# Swapping side chains on a minibinder for carbon monoxide dehydrogenase subunit G

The target is carbon monoxide dehydrogenase subunit G from Micrococcales.

Target sequence: MAGHELLLTRDVDAPPEAIWRVLTDLDNAPRNLSQVVSIERIGGDGYGPGTRWRETRTMFGRSEAQEMWVESVDPPRATVVRAQAGGVDYTTTFEVTPRDGGSRITMRFAGAQQAPSVLQRLAWTVLGPIGMRVTRKAMQGDLDDIAAAAESLN

Starting binder: PPPPKASLVGMPLQYRVKFIFLEYANDNGDGDGVVVLDDDDAADDDEAKIFVKILDVFVELEKALLAAQ

This is the structural model for those sequences.
Amino acid sequence: MAGHELLLTRDVDAPPEAIWRVLTDLDNAPRNLSQVVSIERIGGDGYGPGTRWRETRTMFGRSEAQEMWVESVDPPRATVVRAQAGGVDYTTTFEVTPRDGGSRITMRFAGAQQAPSVLQRLAWTVLGPIGMRVTRKAMQGDLDDIAAAAESLN
Amino acid sequence: PPPPKASLVGMPLQYRVKFIFLEYANDNGDGDGVVVLDDDDAADDDEAKIFVKILDVFVELEKALLAAQ
């Protein structure tokens, strides 16, 4: 069963190709994305299906690493990035759509269905309402950084 | 076969945050399966810190339950 997915959009005053360059430039991600501390490539030199890296991010003073890999690319329009964490398969999708005077980035996030524990159900019952606002903060931060970087190239 | 079990302990914080909200949305079952996080409210830093402190309690509880198995 497909679960819900989270969706956030951002209008950007740059052409799709500039946004695409920022999105796919792993080596400069720590420079472009304020939340990214470092990128360690595991496989692949560029950005294409099977490119794999360990991404270290800081969030509220904590730095943690996560392996991610590219599932697909459709330049300059879309890319799908995968991760597996805590027994869950996660998918992040970026889409770039031309707009009058610029572009729109769409970021979608989904996780594979899992069997919840009682503790996990309690956690999201308590935290879920605030969780939207915190999730929005994190995703918006990345989109704002991508937009700023792309606009500087334009 | 039944879906695999998730573990908060096994996730970095960035995925724990998204996991909690995604599962909350799944449990509350509204709409067409898409939660649009548009331009309205994002958490401020204090709200996010409180969220993370409470989330840490659940992570420690999960860790303790796993150790008892």
């Amino acid at each position: 069963m497909a679960g819900h997915e989270l969706l956030l959009t951002r209008d950007v005053d740059a052409p799709p190709e500039a946004i695409w360059r920022v999105l796919t430039d792993l080596d400069n991600a720590p420079r472009n994305l304020s939340q990214v501390v470092s990128i360690e490539r595991i496989g692949g030199d560029g950005y294409g299906p099977g490119t794999r890296w360990r991404e270290t991010r800081t969030m509220f003073g904590r730095s943690e690493a996560q392996e991610m890999w590219v599932e697909s690319v459709d330049p300059p329009r879309a890319t799908v990035v995968r991760a597996q964490a805590g027994g869950v398969d996660y998918t992040t999708t970026f889409e770039v759509t031309p707009r009058d005077g610029g572009s729109r980035i769409t970021m979608r996030f989904a996780g594979a269905q899992q069997a919840p524990s009682v503790l996990q159900r309690l956690a999201w019952t308590v935290l879920g309402p605030i969780g939207m606002r915190v999730t929005r903060k994190a995703m918006q931060g990345d989109l704002d950084d991508i937009a700023a970087a792309a606009e500087s190239l334009n | 076969p039944p879906p695999p079990k998730a573990s908060l302990v096994g996730m970095p914080l960035q995925y724990r945050v998204k996991f909690i909200f995604l599962e909350y949305a799944n449990d509350n079952g509204d709409g067409d399966g898409v939660v649009v996080l548009d331009d309205d409210d994002a958490a401020d830093d204090d709200e996010a810190k409180i969220f993370v402190k409470i989330l840490d309690v659940f992570v420690e509880l999960e860790k303790a339950l796993l150790a008892a198995q």

All structures and binding effects described here are computed predictions, not measurements.

Step 1. L8Y+L13V is predicted to weaken binding greatly compared with the starting binder, which serves as the template, the best design so far. In the template, loop residue L8 rests against target Q120, while L13 in helix 1 meets target M59 and hydrogen-bonds through its backbone to target E64. The variant cannot be placed reliably, so its contacts cannot show which swap is responsible.

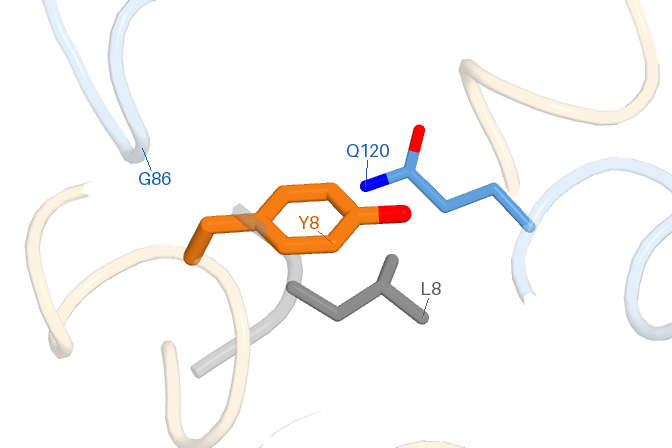
L8Y overlaid on the template's pose, with the old side chain gray, the new one orange, and target G86 and Q120 blue. The close-ups each come from a single predicted structure, whose polar contacts are dashed; the text follows the consensus of the predictions, so the two can differ.

Step 2. With Y15P+A42M, the modelled interaction gets much weaker. Y15 in helix 1 normally sits among target Q66, M68, A83, Y90 and F109, and loop residue A42 lies against target R136 and K137. No dependable pose emerges. Proline is the likelier culprit, since it removes a well-surrounded ring and can disrupt a helix.

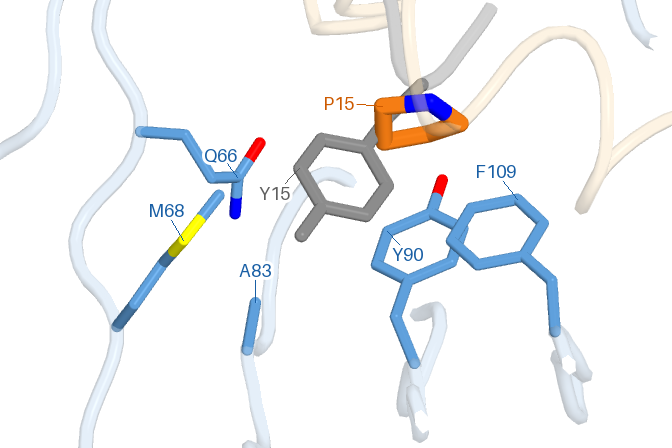
Y15P beside target Q66, M68, A83, Y90 and F109.

Step 3. F19D+V34I+L55Y is predicted to destabilize the complex severely. In helix 1, F19 touches target V88, whereas aspartate only grazes target Y90. On the binder's strand, I34 keeps target L7 but loses E5, and Y55 in helix 2 still meets target L127. Putting a charge beside a greasy surface plausibly costs the most.

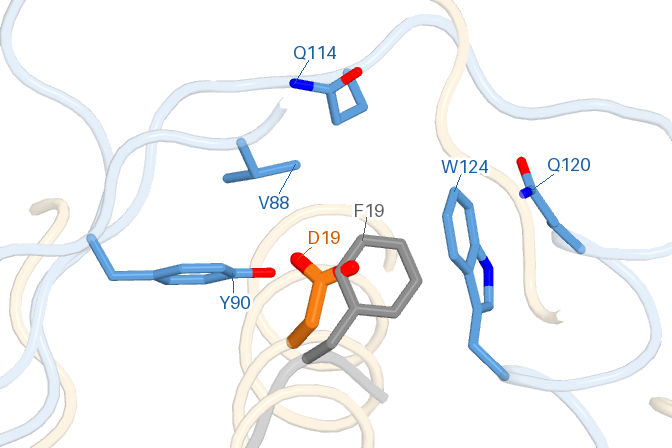
F19D among target V88, Y90, Q114, Q120 and W124.

Step 4. The predicted effect of P3K+A43W+F51I is strongly negative. F51 in helix 2 covers target L127, I130, G131 and V134, and the smaller isoleucine lets go of G131 and V134. In the binder's loops, W43 gains target F60 and K137 but loses alanine's backbone hydrogen bond to target R133, while position 3 loosens its contact with target Q114. The added bulk apparently fails to repay these losses.

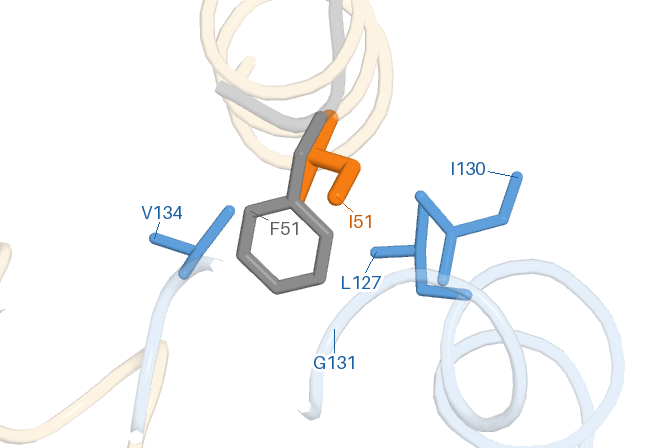
F51I against target L127, I130, G131 and V134.

Step 5. P4I+L8F+D38E, all in loops, is predicted to weaken binding. I4 settles against target G87, which proline only skimmed, F8 adds target A123 to the existing Q120 contact, and E38 retains the backbone hydrogen bond to target R136. Elsewhere, binder M11 loses target G86 and binder I20 loses target A123. These mixed changes offer no clear explanation.

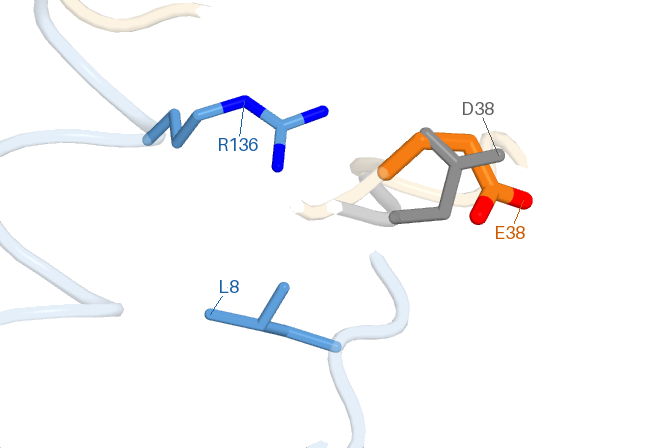
D38E near target L8 and R136.

Step 6. The modelled interaction gets weaker with D41W+V52D+F58L. F58 in helix 2 spans target L119, L122, A123, V126 and L127, but leucine reaches only A123. Binder D52 keeps valine's contact with target F60 and adds a salt bridge to target R62, while loop position 41 remains peripheral. Reduced coverage of the hydrophobic patch is a reasonable suspect.

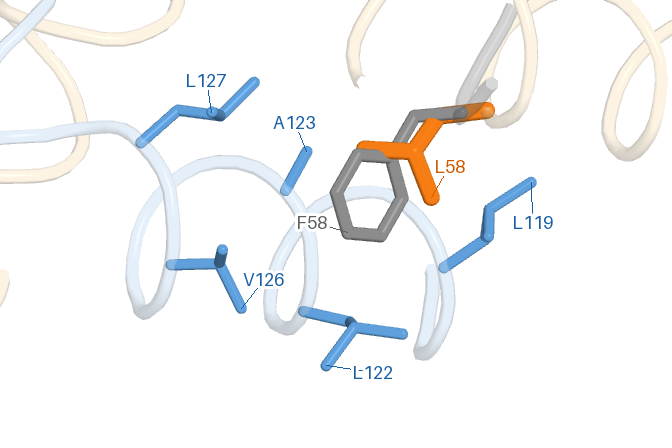
F58L against target L119, L122, A123, V126 and L127.

Step 7. E47M+F51V is predicted to destabilize the complex greatly. Both swaps lie in helix 2. Methionine touches target I130 and R133 but cannot form glutamate's salt bridge to R133, and valine loses the ring's contacts with target L127 and G131. As in step 4, a smaller residue at 51 accompanies a large loss, though the missing charge may share the blame.

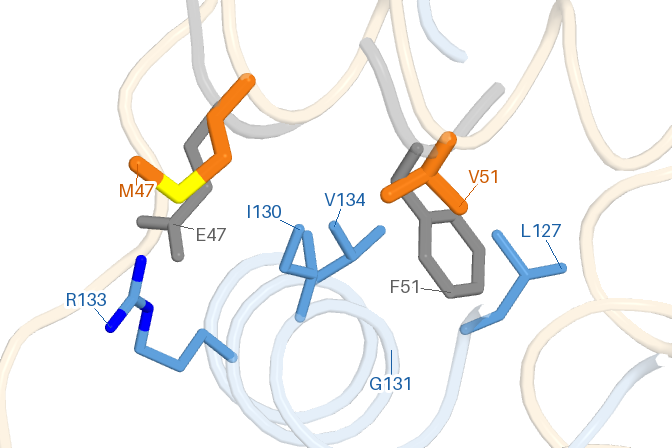
E47M+F51V with target L127, I130, G131, R133 and V134.

Step 8. F21Y+D45E leaves predicted binding about the same, and the template stays. In helix 1, tyrosine preserves phenylalanine's contacts with target L6, M132 and T135, though not G131. In helix 2, E45 gives up the salt bridge that D45 makes to target K137, which suggests that this bridge is dispensable.

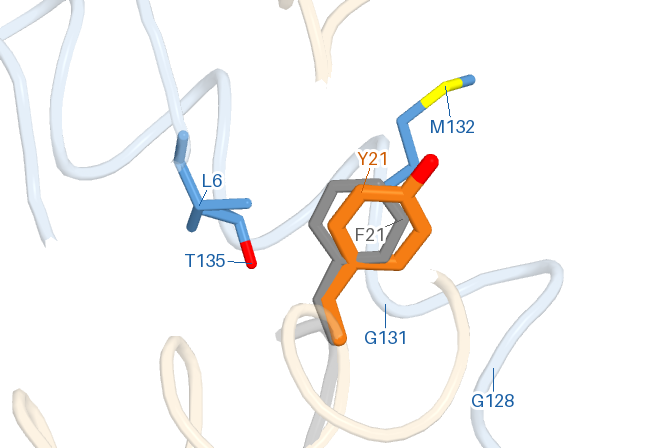
F21Y among target L6, G128, G131, M132 and T135.

Step 9. M11W+V34R+L55N makes the modelled interaction far weaker. In the template, loop residue M11 lies against target A85, G86 and Y90, strand residue V34 against target E5 and L7, and L55 in helix 2 against target L127. These nonpolar side chains become bulkier, charged and polar, respectively. The variant's placement is too uncertain to tell their effects apart.

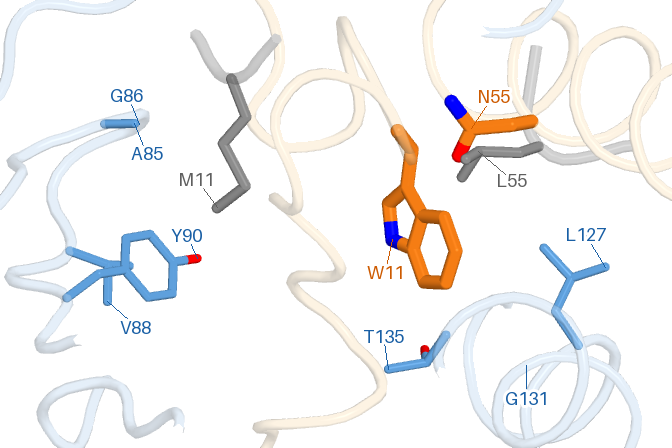
M11W+L55N overlaid on the template's pose, near target A85, G86, Y90 and L127.

Step 10. Q14D+V52E has a strongly negative predicted effect. Q14 in helix 1 only brushes target R57, M59, Q66 and M68, and V52 in helix 2 leans on target F60. Extra carboxylates may be costly to shield from water here, but without a trustworthy pose that remains a guess.

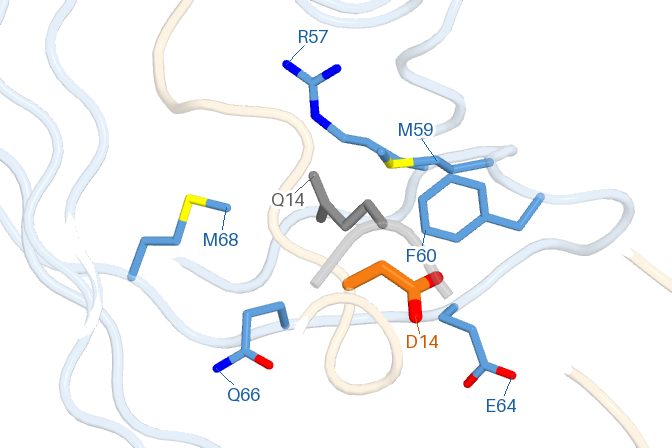
Q14D near target R57, M59, F60, E64, Q66 and M68.

Step 11. With F21Y+L61A, the modelled interaction is essentially unchanged, and neither swap is kept. Y21 again fits against target L6 and M132, this time retaining G131 and losing T135. In helix 2, alanine still touches target L119, so leucine's extra length seems to add little at 61.

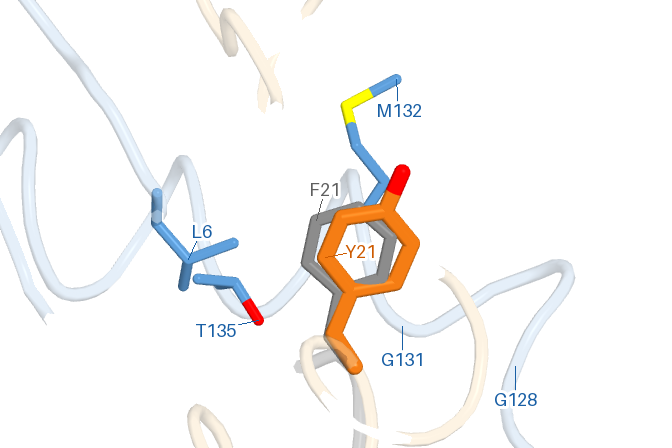
F21Y beside target L6, G131, M132 and T135.

Step 12. S7H+G10V+A43W is predicted to weaken binding sharply. Binder loop residues S7 and G10 both hydrogen-bond to the backbone of target G86. H7 keeps its bond, but V10 merely touches that residue. W43 again trades its backbone bond to target R133 for contacts with F60 and K137, and binder L37 and D38 lose their bonds to target R136. Larger side chains may be pulling these loops out of alignment.

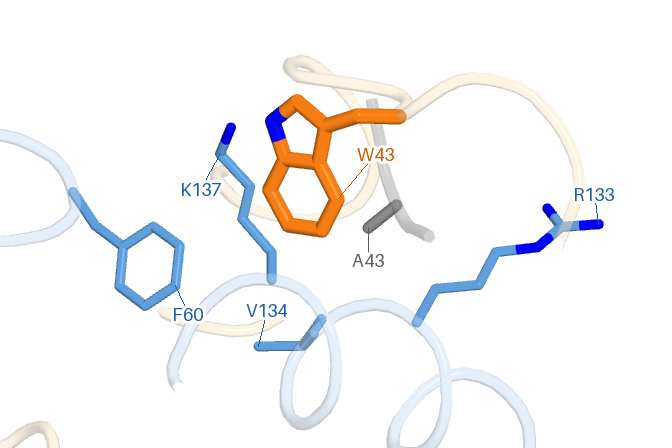
A43W with target F60, R133, V134 and K137.

Step 13. The predicted effect of A25P+D27N is large and negative. D27 in helix 1 forms a salt bridge with target R121 and touches target W124, whereas asparagine finds no lasting partner. Position 25 goes from skimming target H4 to contacting target W124, and binder I20 loses target A123 and L127. Both the lost charge and a helix distorted by proline could contribute.

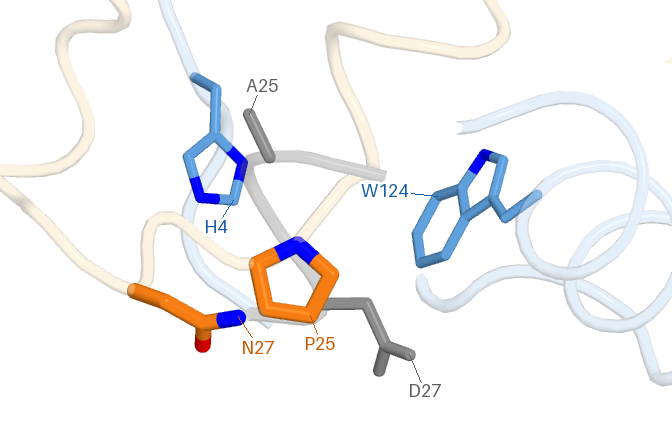
A25P+D27N near target H4 and W124, with the old binder overlaid on the new pose.

Step 14. E23Y+F51A+F58N is predicted to destabilize the complex severely. E23 in helix 1 originally meets target W124, while F51 and F58 cover the largely hydrophobic target stretch from L119 to V134. The variant has no reliable placement. Removing both rings from helix 2 is a plausible cause, consistent with steps 4, 6 and 7.

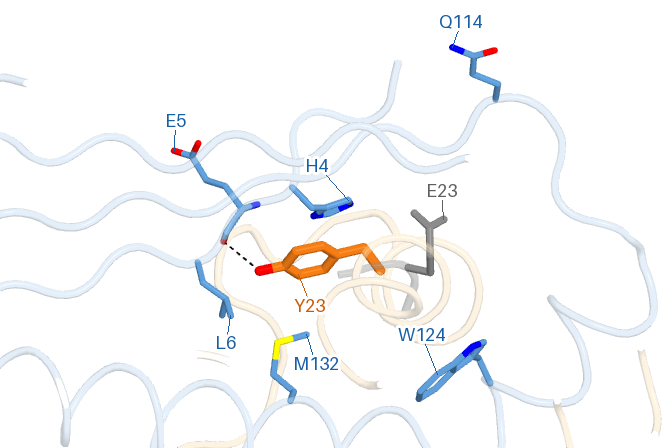
E23Y with target H4, E5, L6, Q114, W124 and M132.

Step 15. F21A+E23M is predicted to strengthen binding, and both helix 1 swaps enter the template. Alanine keeps target M132 and T135 while giving up L6 and G131. Methionine retains glutamate's contact with target W124 and adds Q114. Their neighbours adjust too: binder F19 gains target Q120, and binder L22 exchanges target H4 for Y90. A smaller residue may let the helix settle differently, and an uncharged one may suit the target's tryptophan, but neither swap is tested alone.

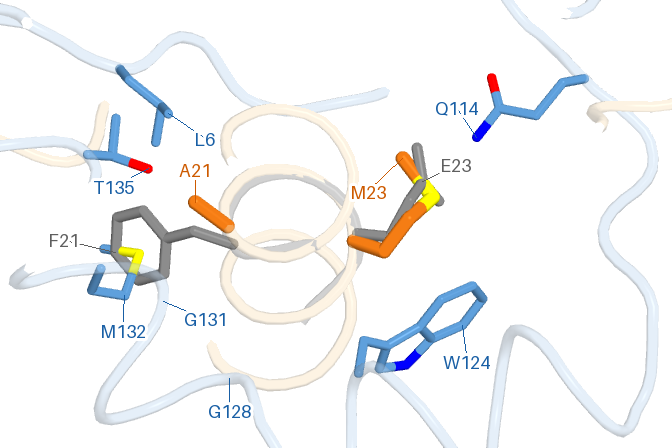
F21A+E23M among target L6, Q114, W124, G131, M132 and T135.

Step 16. Against the new template, Y15F+N26A has a roughly neutral predicted effect and is not carried forward. F15 loses target A85 but keeps Q66, M68, A83, Y90 and F109, suggesting that the ring matters more than the hydroxyl. Farther along helix 1, A26 replaces a hydrogen bond to target H4 with simple contact.

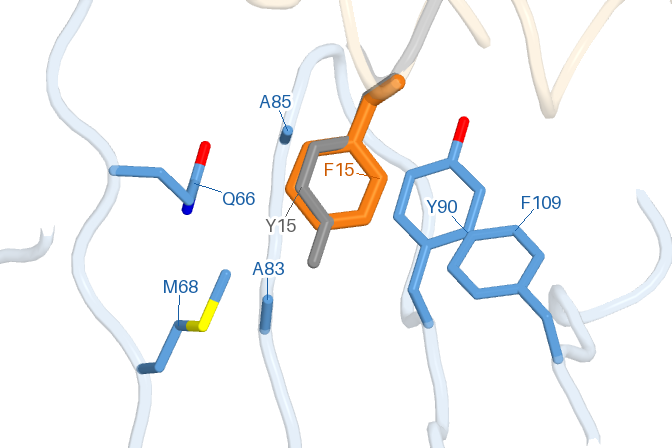
Y15F beside target Q66, M68, A83, A85, Y90 and F109.

Step 17. With K18M+N26A+D40V, the modelled interaction gets stronger, and this variant becomes the template. In helix 1, K18 touches only target F109, while methionine also reaches T135 and M139. Loop residue V40 keeps the backbone bond to target R136 and adds contacts with target M132 and R133. A26 behaves as in step 16, so the gain probably comes from replacing charge with nonpolar contact at 18, 40 or both.

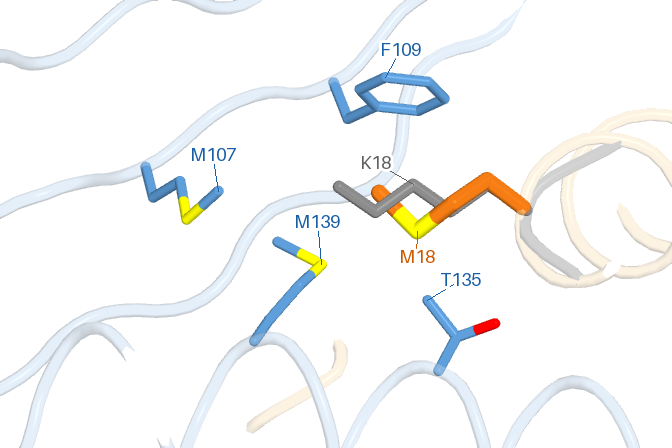
K18M among target M107, F109, T135 and M139.

Step 18. K5Q+A21Y+F58S is predicted to weaken binding greatly. Serine only grazes target A123 and L127, leaving most of the patch beneath binder F58 uncovered. Y21 reaches target L6 and G131 but loses T135, and the formerly peripheral loop position 5 gains a hydrogen bond to target A115. Losing the ring at 58 is a likely cause, although restoring bulk at 21 may also hurt.

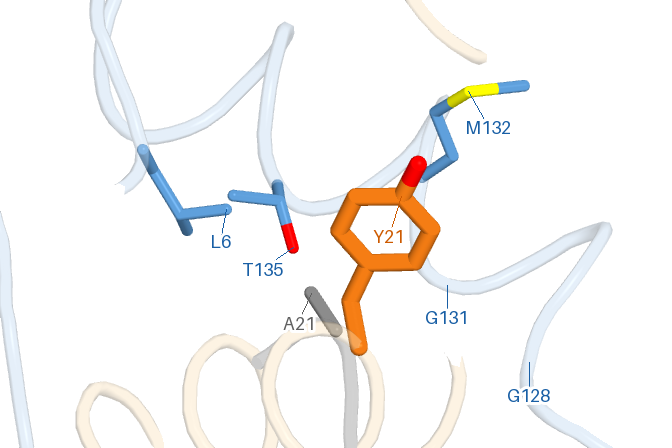
A21Y near target L6, G128, G131, M132 and T135.

Step 19. M18L+D39G makes little difference to predicted binding, so the template stands. Leucine keeps target F109 and exchanges methionine's contacts with target T135 and M139 for Y90. Loop position 39 only skims target R136, before and after. Position 18 appears to accept more than one hydrophobic shape.

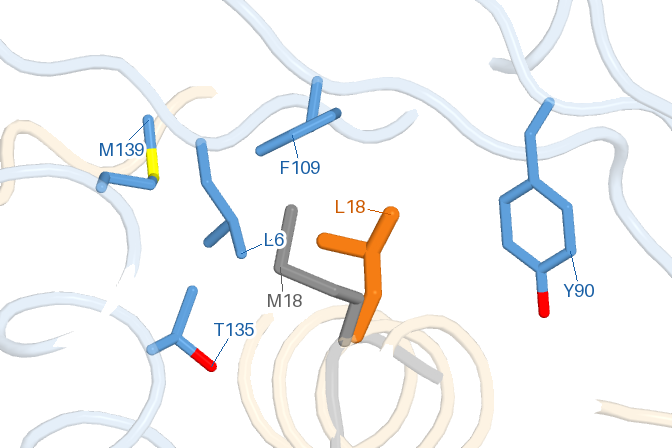
M18L with target L6, Y90, F109, T135 and M139.

The best design overall comes from step 17. It carries K18M+F21A+E23M+N26A+D40V, has a confidently modelled interface, and is predicted to bind far more strongly than the starting binder.

Final binder: PPPPKASLVGMPLQYRVMFIALMYAADNGDGDGVVVLDDVDAADDDEAKIFVKILDVFVELEKALLAAQ

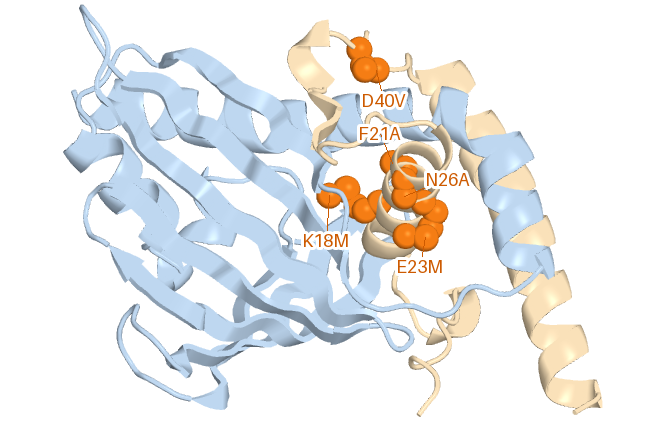
The whole final complex, with the target pale blue, the binder pale orange, and side chains that differ from the start as orange spheres.

What does this target want from a binder? Every step combines swaps, so preferences at single positions are inferences. In helix 2, the predictions favor large hydrophobic rings at 51 and 58, covering the target surface from L119 to V134. Every variant that shrinks either phenylalanine is predicted to bind more weakly.

In helix 1, they favor an aromatic ring at 15 and methionine or leucine at 18, both near target F109, along with phenylalanine at 19 and the pairing of alanine at 21 with methionine at 23. They also support keeping binder D27 and E47 opposite target R121 and R133. In the binder's loops, valine suits 40, while small residues at 10 and 43 preserve backbone hydrogen bonds. The binder's strand pairs with target E5 and L7, though no step isolates its contribution.

Binder positions 26, 39, 45 and 61 appear to tolerate the swaps tried. The predictions argue against proline at 15 or 25, acidic side chains at 19 or 52, and bulky loop residues that gain contact at the expense of backbone hydrogen bonds.